Editing a nanobody against an inorganic diphosphatase

The target is an inorganic diphosphatase from Acidobacteriaceae.

Target sequence: MKSLTDPTKLKPINKKDDLLQVIIETPAGSRNKFAYDPDQGIFALKKVLPAGMVFPYDFGFLPQTIAPDGDPLDVLLLMDEPAFPGCAVHARLIGVIEGEQLDGKKKIRNDRCRCCRSQSHVR

Starting nanobody, numbered sequentially like the target: QVQLQESGGGLVQPGGSLRLSCAASGFTSSTQLLRWYRQAPGEEREFVAFILVVGGITNYADSVKGRFTISRDNGKNTLYLQMNSLKPEDTAVYFCVADVNNGRLSWGQGTQVTVSS

Here is the predicted structure of the unmutated complex.
């Protein structure tokens, strides 16, 4: 069977405008966490946030990147309106969110989330 | 304001190697991504590689994967492109590019790479 387009293999730089191409997983305002499931080739519901909690921004990933944990680089997107799972958004990198994770007894510095601003969300 | 200056271009034989350098100044906190682009005669500019300033995550165009290596020296504010196994198709002007905080790209002036006998 010919596989559907794998969003992790899409180009991270859009040729026409040189912007980053970010693939949305979970839109702002969603209580649901959606993520790409590479085994099934679809975006799937991974969990539901506790009542009263929602994603404050659109979250996605930058294709063809591998962060230290083996997953694509996470991206937080500043958008005028929420997108949808699997949506490709052209954006600029405007910052980085540094985080620290504890994994057992060790501290892991996590620079995985990047802040991008949508540039061409209405055409 | 970010200023970028490429160097290291020149004439090299097929199969040869060349290392490009890009001196960068005026970086801001939002300058988190550095890139190499190239433009062959009569062609549009094309993406070659990028590197994230923090964490060092890289990406390459398919045409250069395995032959080119992007890197940087944090202490010298210098971006590099190591080019191995060069082919005539790699002939182009190579540009260093930085993503700046106002949503624009800052481009260097370019350095010519010519792969020919």
């Amino acid at each position: 069977m010919k596989s559907l387009t794998d969003p992790t293999k899409l180009k991270p730089i859009n040729k026409k405008d040189d912007l980053l191409q970010v693939i949305i997983e979970t839109p702002a305002g969603s209580r649901n966490k959606f993520a790409y499931d590479p085994d099934q080739g679809i975006f799937a519901l991974k969990k539901v946030l506790p009542a009263g909690m929602v994603f404050p921004y659109d979250f996605g990933f930058l294709p063809q990147t591998i962060a230290p944990d083996g997953d694509p680089l996470d991206v937080l997107l500043l958008m005028d309106e929420p997108a949808f799972p699997g949506c490709a958004v052209h954006a600029r990198l405007i910052g980085v969110i540094e985080g620290e994770q504890l994994d057992g007894k060790k501290k892991i510095r996590n620079d995985r989330c990047r802040c991008c601003r949508s540039q061409s969300h209405v055409r | 304001q970010v200023q970028l200056q490429e160097s290291g271009g020149g004439l090299v034989q097929p199969g040869g190697s060349l290392r490009l350098s890009c001196a960068a100044s005026g970086f801001t906190s939002s300058t988190q991504l550095l890139r190499w682009y190239r433009q062959a005669p009569g062609e549009e500019r094309e993406f070659v590689a990028f590197i994230l300033v923090v964490g060092g995550i890289t990406n390459y165009a398919d045409s250069v994967k395995g032959r080119f290596t992007i890197s940087r020296d944090n202490g010298k504010n210098t971006l590099y492109l190591q080019m191995n196994s060069l082919k005539p198709e790699d002939t182009a002007v190579y540009f260093c590019v930085a993503d700046v905080n106002n949503g624009r790209l800052s481009w260097g002036q370019g350095t010519q790479v010519t792969v020919s006998s």

All the structures and binding effects described here are computed, and none has been measured.

Design 1. The first edits are R35->K in CDR1 and F50->N in CDR2. R35 hydrogen-bonds to the backbone of target D18, and F50 rests against target P12 and I13. The pair is predicted to be severely damaging, and no reliable binding pose emerges. Lysine has fewer hydrogen-bond donors than arginine, and asparagine cannot replace a large nonpolar ring, so either edit could be responsible. The starting nanobody remains the parent sequence, the best so far and the basis for the next design.

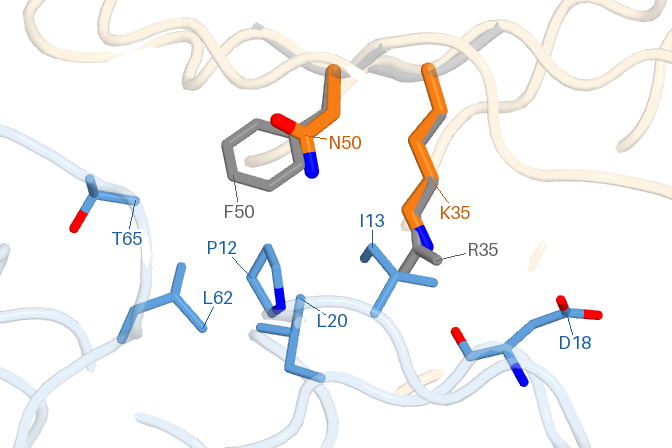
R35->K and F50->N near target P12, I13 and D18, with old side chains in gray, new ones in orange and target residues in blue, as in every close-up. These views use one predicted model apiece and draw its polar contacts as dashes; the text follows the consensus of the predictions, so the two can differ.

Design 2. N102->W changes a CDR3 residue that has no consistent contact with the target. The edit is predicted to be highly damaging and is dropped. The model cannot place the nanobody with confidence, perhaps because the bulky indole crowds the interface or alters the loop.

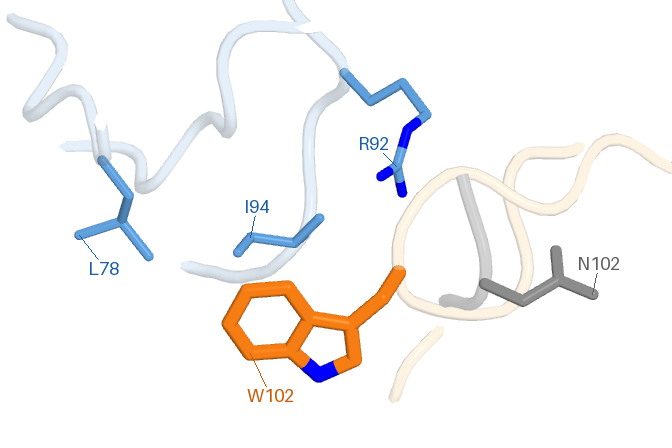
N102->W near target L78, R92 and I94.

Design 3. Two CDR1 edits come together, L33->E and R35->Q. L33 grazes target L20 and L93, while R35 bonds to the backbone of target D18. Computation predicts a very damaging effect, with no dependable pose, and neither edit is kept. Putting a carboxylate near leucines and removing a positive charge near an aspartate are both plausible causes.

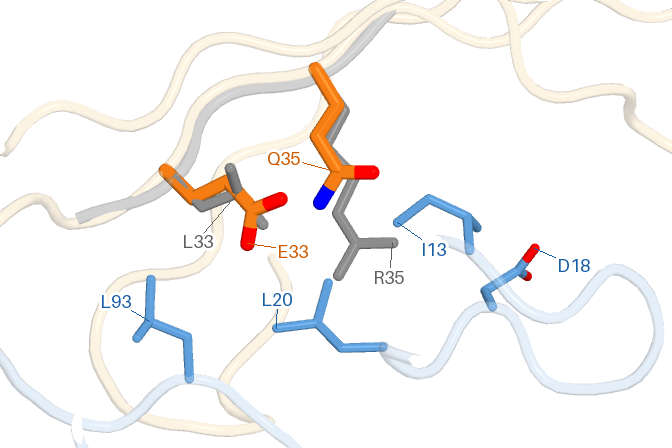
L33->E and R35->Q beside target D18, L20 and L93.

Design 4. L33->I alone alters the residue lying lightly against target L20 and L93. Though conservative, it is predicted to be strongly damaging and is discarded. No trustworthy pose forms. Isoleucine is just as nonpolar but branches closer to the backbone, which suggests that shape matters here.

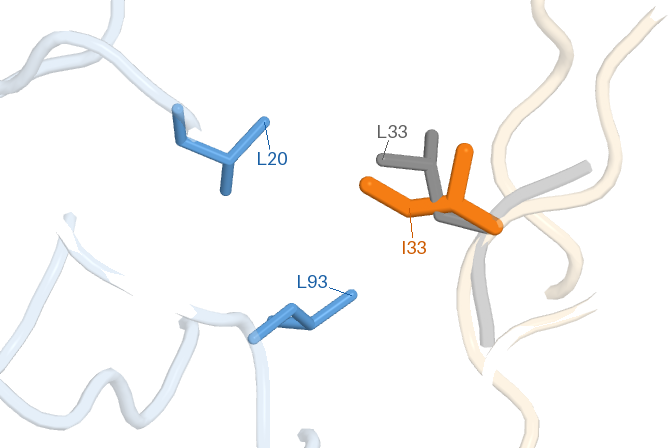
L33->I with target L20 and L93.

Design 5. T58->Y, in CDR2, replaces a residue that only brushes target Q64. The prediction is again severely damaging, so T58 stays. The binding pose becomes uncertain, and so faint a contact does not explain why.

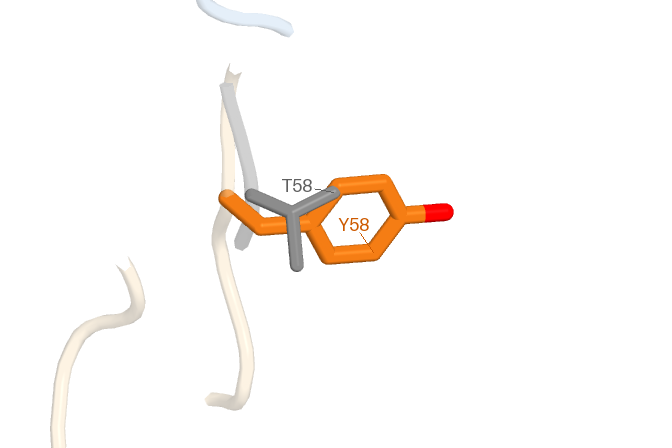
The T58->Y edit in close-up.

Design 6. S30->H sits in CDR1, where the serine makes no lasting contact with the target. This edit is predicted to be highly damaging and is set aside. It yields no convincing pose, and the contacts offer no reason.

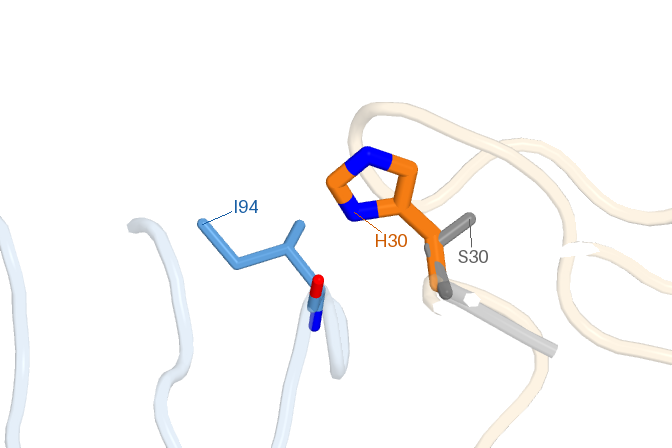
S30->H near target I94.

Design 7. N59->S shortens a CDR2 residue that lies against target P12 and makes two hydrogen bonds to target Q64, one of them to its backbone. The edit is predicted to be advantageous, and this design becomes the parent sequence. S59 keeps only the backbone bond. The nanobody's framework K65 gains a hydrogen bond to target Q64, while its G103 loses a backbone bond to target R92. The smaller side chain may let the nanobody settle more comfortably against the Q64 loop.

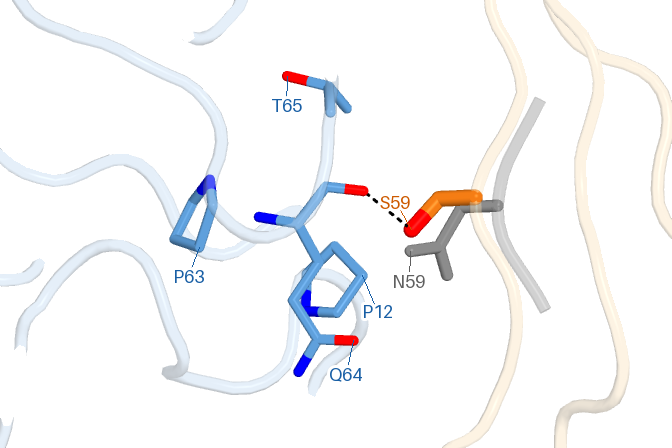
N59->S with target P12, P63, Q64 and T65.

Design 8. F50->Y is paired with L105->V in CDR3. In the new parent sequence, F50 contacts target P12, I13, L62 and T65, and L105 leans on target D18. Together the edits are predicted to be very damaging, and both are dropped. No reliable pose remains. The added hydroxyl may fit poorly in a largely nonpolar patch, or valine may be too short to reach the target.

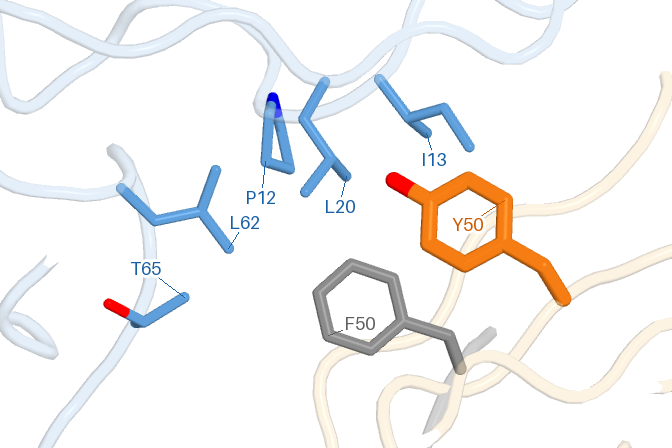
F50->Y among target P12, I13, L20, L62 and T65.

Design 9. I57->Y comes with the reversal S59->N, both in CDR2. I57 nestles against target T65, A67 and L73, and S59 bonds to the backbone of target Q64. The combination is predicted to be strongly damaging, leaving the parent sequence unchanged. Y57 contacts target I66 in place of T65, and N59 regains target P12 while keeping the backbone bond. Undoing the serine probably costs something, and the ring may fit poorly too, but their shares cannot be separated.

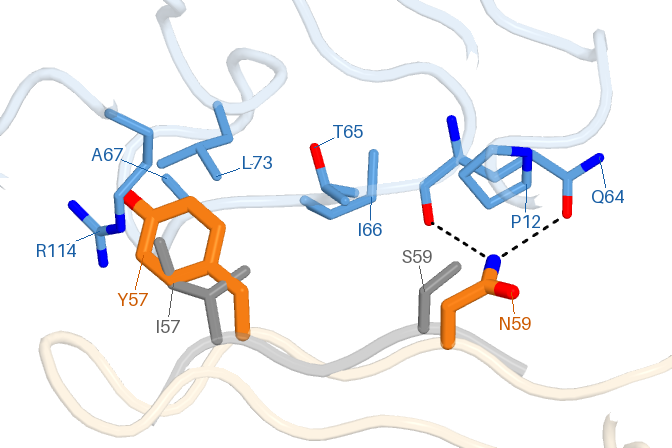
I57->Y and S59->N near target P12, Q64, T65, I66, A67 and L73.

Design 10. The edits are Q32->N in CDR1 and N102->D in CDR3. Q32 rests on target L93, and N102 skims target R92. This pair is predicted to be advantageous, and both edits join S59 in the parent sequence. N32 contacts target L93 and G95, D102 lightly touches target R92, I94 and V122, and the nanobody's L52 gains contact with target V96. The shorter amide may sit better on the target strand, and a negative charge could suit the nearby arginine, although no salt bridge appears. Neither edit can be credited alone.

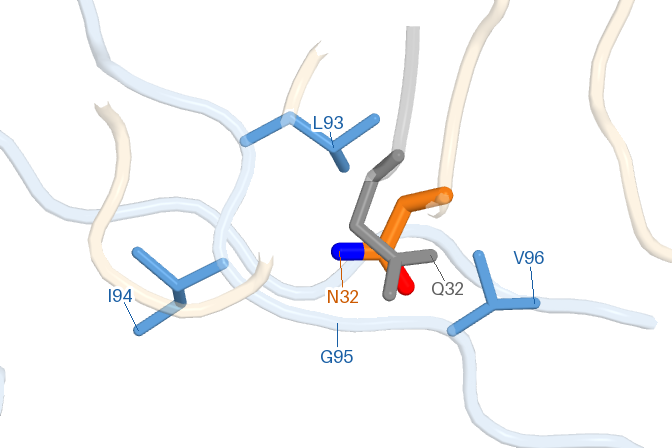
Q32->N along target L93, I94, G95 and V96.

Design 11. I57->L rearranges the side chain that meets target T65, A67 and L73. The predicted effect is severely damaging, so I57 is retained. Like the tyrosine before it, L57 trades target T65 for I66. The nanobody's V54 gains a backbone hydrogen bond to target R114, but its F50 loses target T65 and its L52 loses target V96 and C113. Isoleucine's shape seems to keep CDR2 seated as a whole.

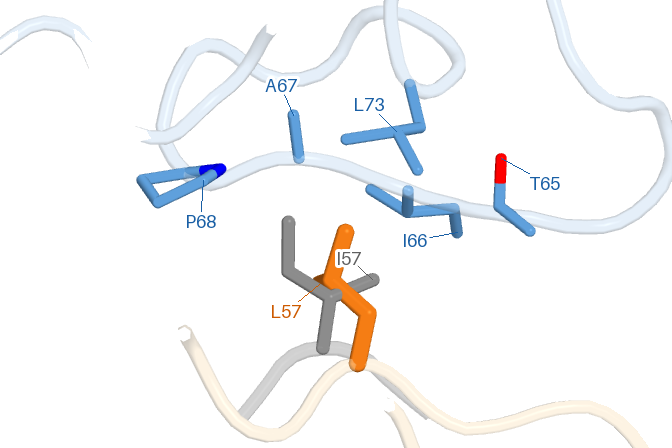
I57->L with target T65, I66, A67, P68 and L73.

Design 12. N32->F puts an aromatic ring where asparagine contacts target L93 and G95. It is predicted to be highly damaging and is not carried forward. F32 spans target L93 through V96, and the nanobody's framework E44 and R45 form salt bridges with target K15 and D18, respectively. However, the nanobody's L52 again loses target V96 and C113. The ring may prop CDR2 away from the surface, a loss the added contacts do not appear to offset.

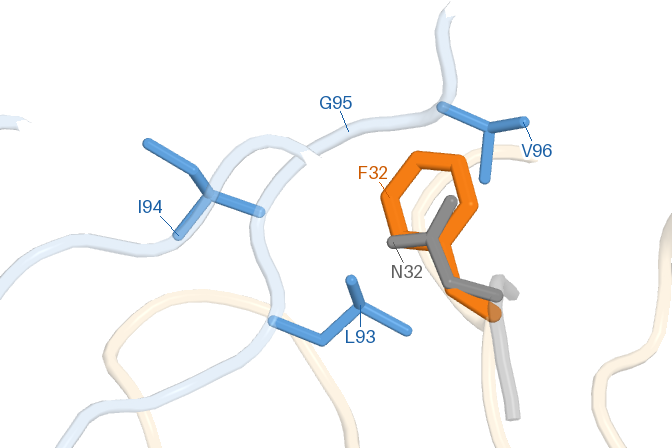
N32->F over target L93, I94, G95 and V96.

Design 13. G55->T adds a side chain in CDR2, where glycine makes glancing contact with target R109 and D111. The edit is predicted to be very damaging, and glycine stays. T55 has no persistent target contact, and the nanobody's L52 slips off target V96. The loop may need a backbone conformation that glycine adopts easily and threonine does not.

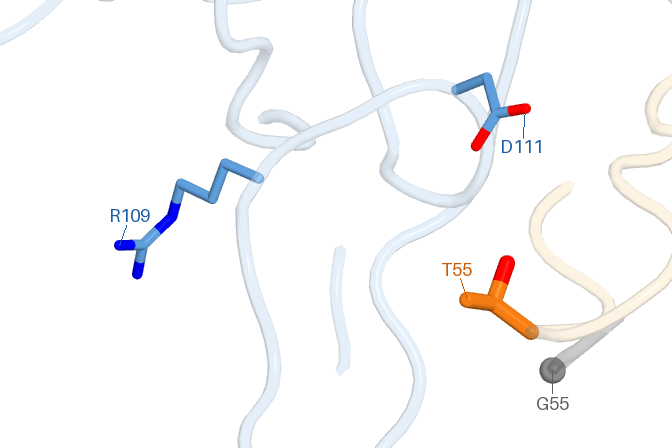
G55->T near target R109 and D111.

Design 14. N101->S and the reversal D102->N alter neighbours in CDR3. N101 grazes target I94, and D102 grazes target R92, I94 and V122. These edits are predicted to be damaging, though less so than the earlier losses, and are rejected. S101 makes no regular contact, N102 brushes only target R92, and the nanobody's L52 loses target C113. The result fits a role for the charge at 102, but the serine could equally be the cause.

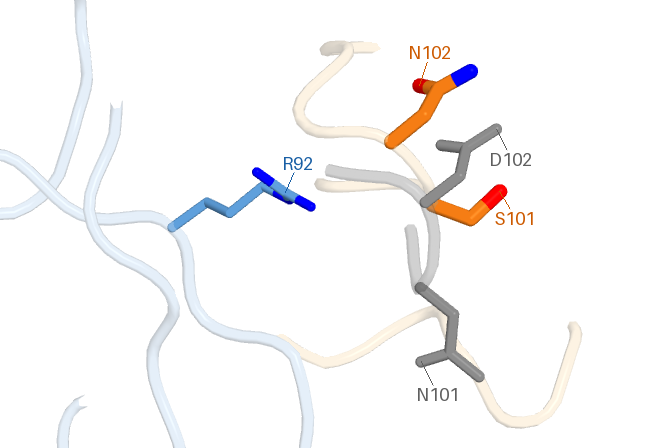
N101->S and D102->N near target R92.

Design 15. F50->L swaps the ring covering target P12, I13, L62 and T65 for a smaller nonpolar group. This is predicted to be damaging, and the parent sequence keeps F50. L50 reaches only target I13, so leucine probably leaves the patch underfilled.

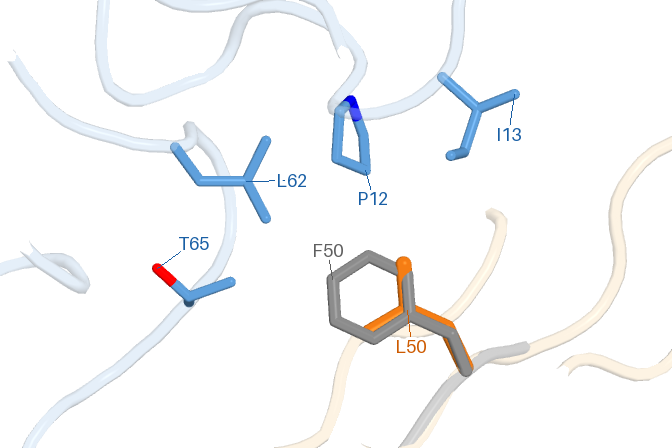
F50->L with target P12, I13, L62 and T65.

Design 16. F50->Y now appears alone, adding a hydroxyl to the ring that contacts target P12, I13, L62 and T65. The edit is predicted to be severely damaging and is discarded. As in design 8, no credible pose is found, so tyrosine could account for that result without L105->V. The site seems to need phenylalanine's bulk while lacking room or a partner for a polar tip.

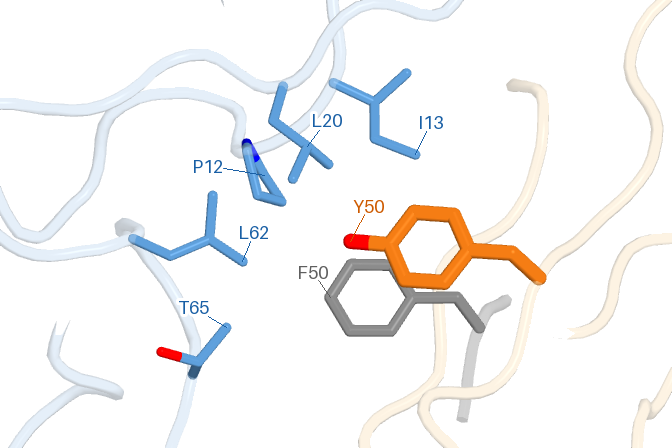
F50->Y beside target P12, I13, L20, L62 and T65.

Design 17. G103->D changes a CDR3 glycine that passes close to target R92, L93 and I94. Its predicted effect is strongly damaging, and it is dropped. The nanobody shifts, leaving D103 in faint contact with target R92 only. The nanobody's N32, L33 and L52 lose target G95, L93 and V96, respectively. Despite the nearby positive charge, there may be too little space for a side chain.

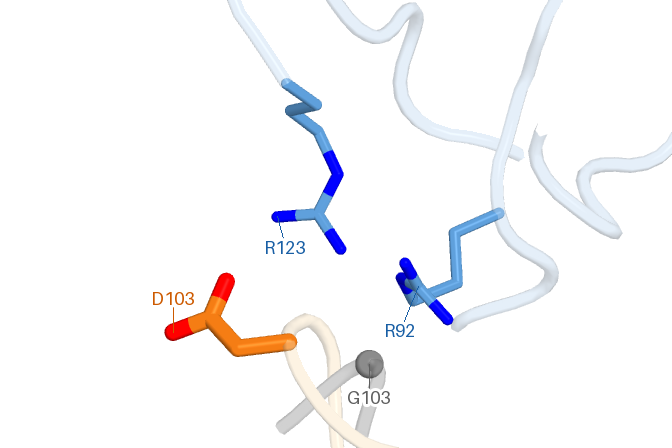
G103->D near target R92 and R123.

Design 18. L33->I is combined with D99->G in CDR3. L33 now sits against target L93, which D99 just brushes. The pair is predicted to be highly damaging, and neither edit is kept. The pose moves, with I33 on target D18 and L20 and G99 grazing target D18. The nanobody's N32 leaves target G95 and bonds to the backbone of target L93. Its R35 turns to target I13 and N14, and both R35 and framework Y37 lose their hydrogen bonds to target D18. Isoleucine's branching may contribute, as in design 4, and glycine could also loosen CDR3.

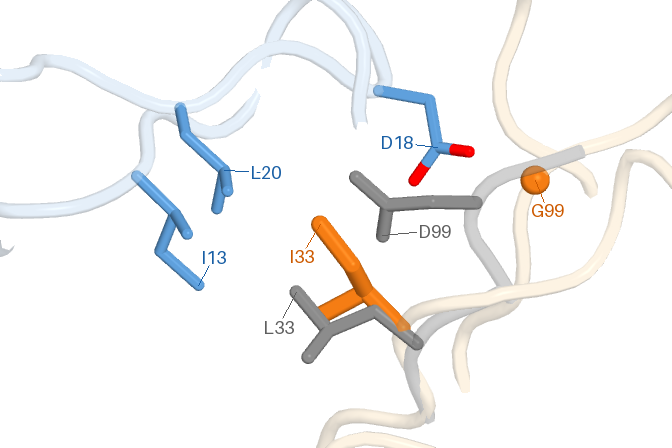
L33->I and D99->G near target I13, D18 and L20.

Design 19. L33->E and N101->D introduce two negative charges. L33 contacts target L93, and N101 lightly touches target I94. This design is predicted to be very damaging and is set aside. E33 still meets target L93, D101 has no stable contact, and the nanobody's F50 loses target T65. A carboxylate against leucine is probably costly, though the edits are not separated here.

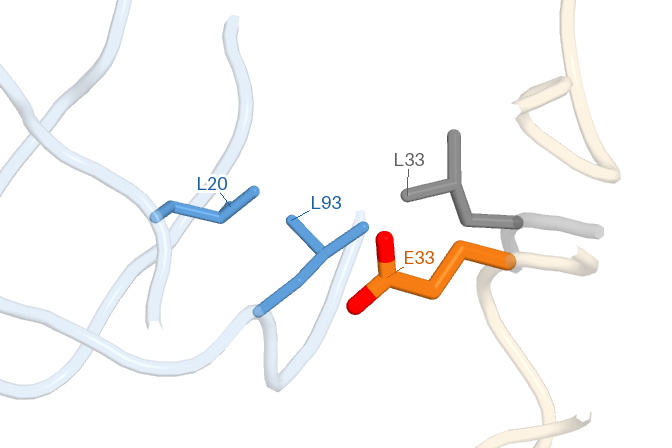
L33->E with target L20 and L93.

The best sequence overall is design 10, which carries Q32->N, N59->S and N102->D. It is predicted to be far better than the starting nanobody, and its interface is modelled with confidence.

Final nanobody: QVQLQESGGGLVQPGGSLRLSCAASGFTSSTNLLRWYRQAPGEEREFVAFILVVGGITSYADSVKGRFTISRDNGKNTLYLQMNSLKPEDTAVYFCVADVNDGRLSWGQGTQVTVSS

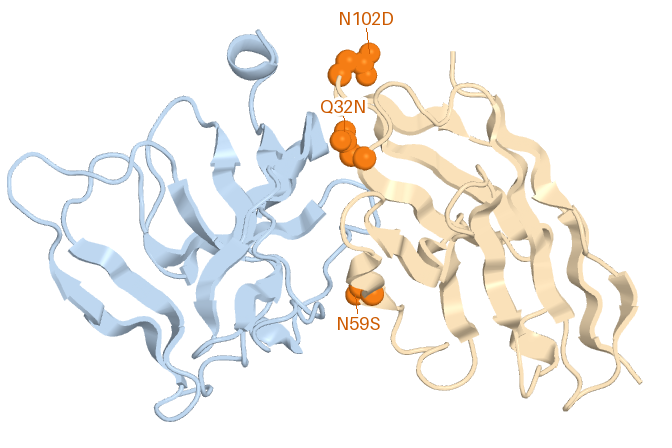
The whole complex, with the target in pale blue, the nanobody in pale orange and the side chains that differ from the start as orange spheres.

Against this target, the predictions favor a closely fitted nonpolar face built largely from CDR2. The nanobody's F50 covers target P12, I13, L62 and T65, with framework F47 also on I13. Its I57 fits target T65, A67 and L73, its L52 meets target L73, V96 and C113, and its V54 meets target V96 and E98. In CDR1, leucine at 33 and a compact asparagine at 32 suit the target strand around L93.

Polar contacts complete the modelled interface. The nanobody's R35 and Y37 hydrogen-bond to target D18, with L105 alongside. A small serine at 59 and framework K65 hold target Q64, and framework D62 forms a salt bridge with target K11. Aspartate at 102 is favored in combination with N32.

The predictions argue against large rings at nanobody positions 32, 58 and 102, histidine at 30, and replacing the glycines at 55 and 103. They also disfavor close substitutes for L33, F50 and I57, where exact shape appears to matter. Extra contacts at one position are a poor guide, especially when they come with L52 lifting away from the target.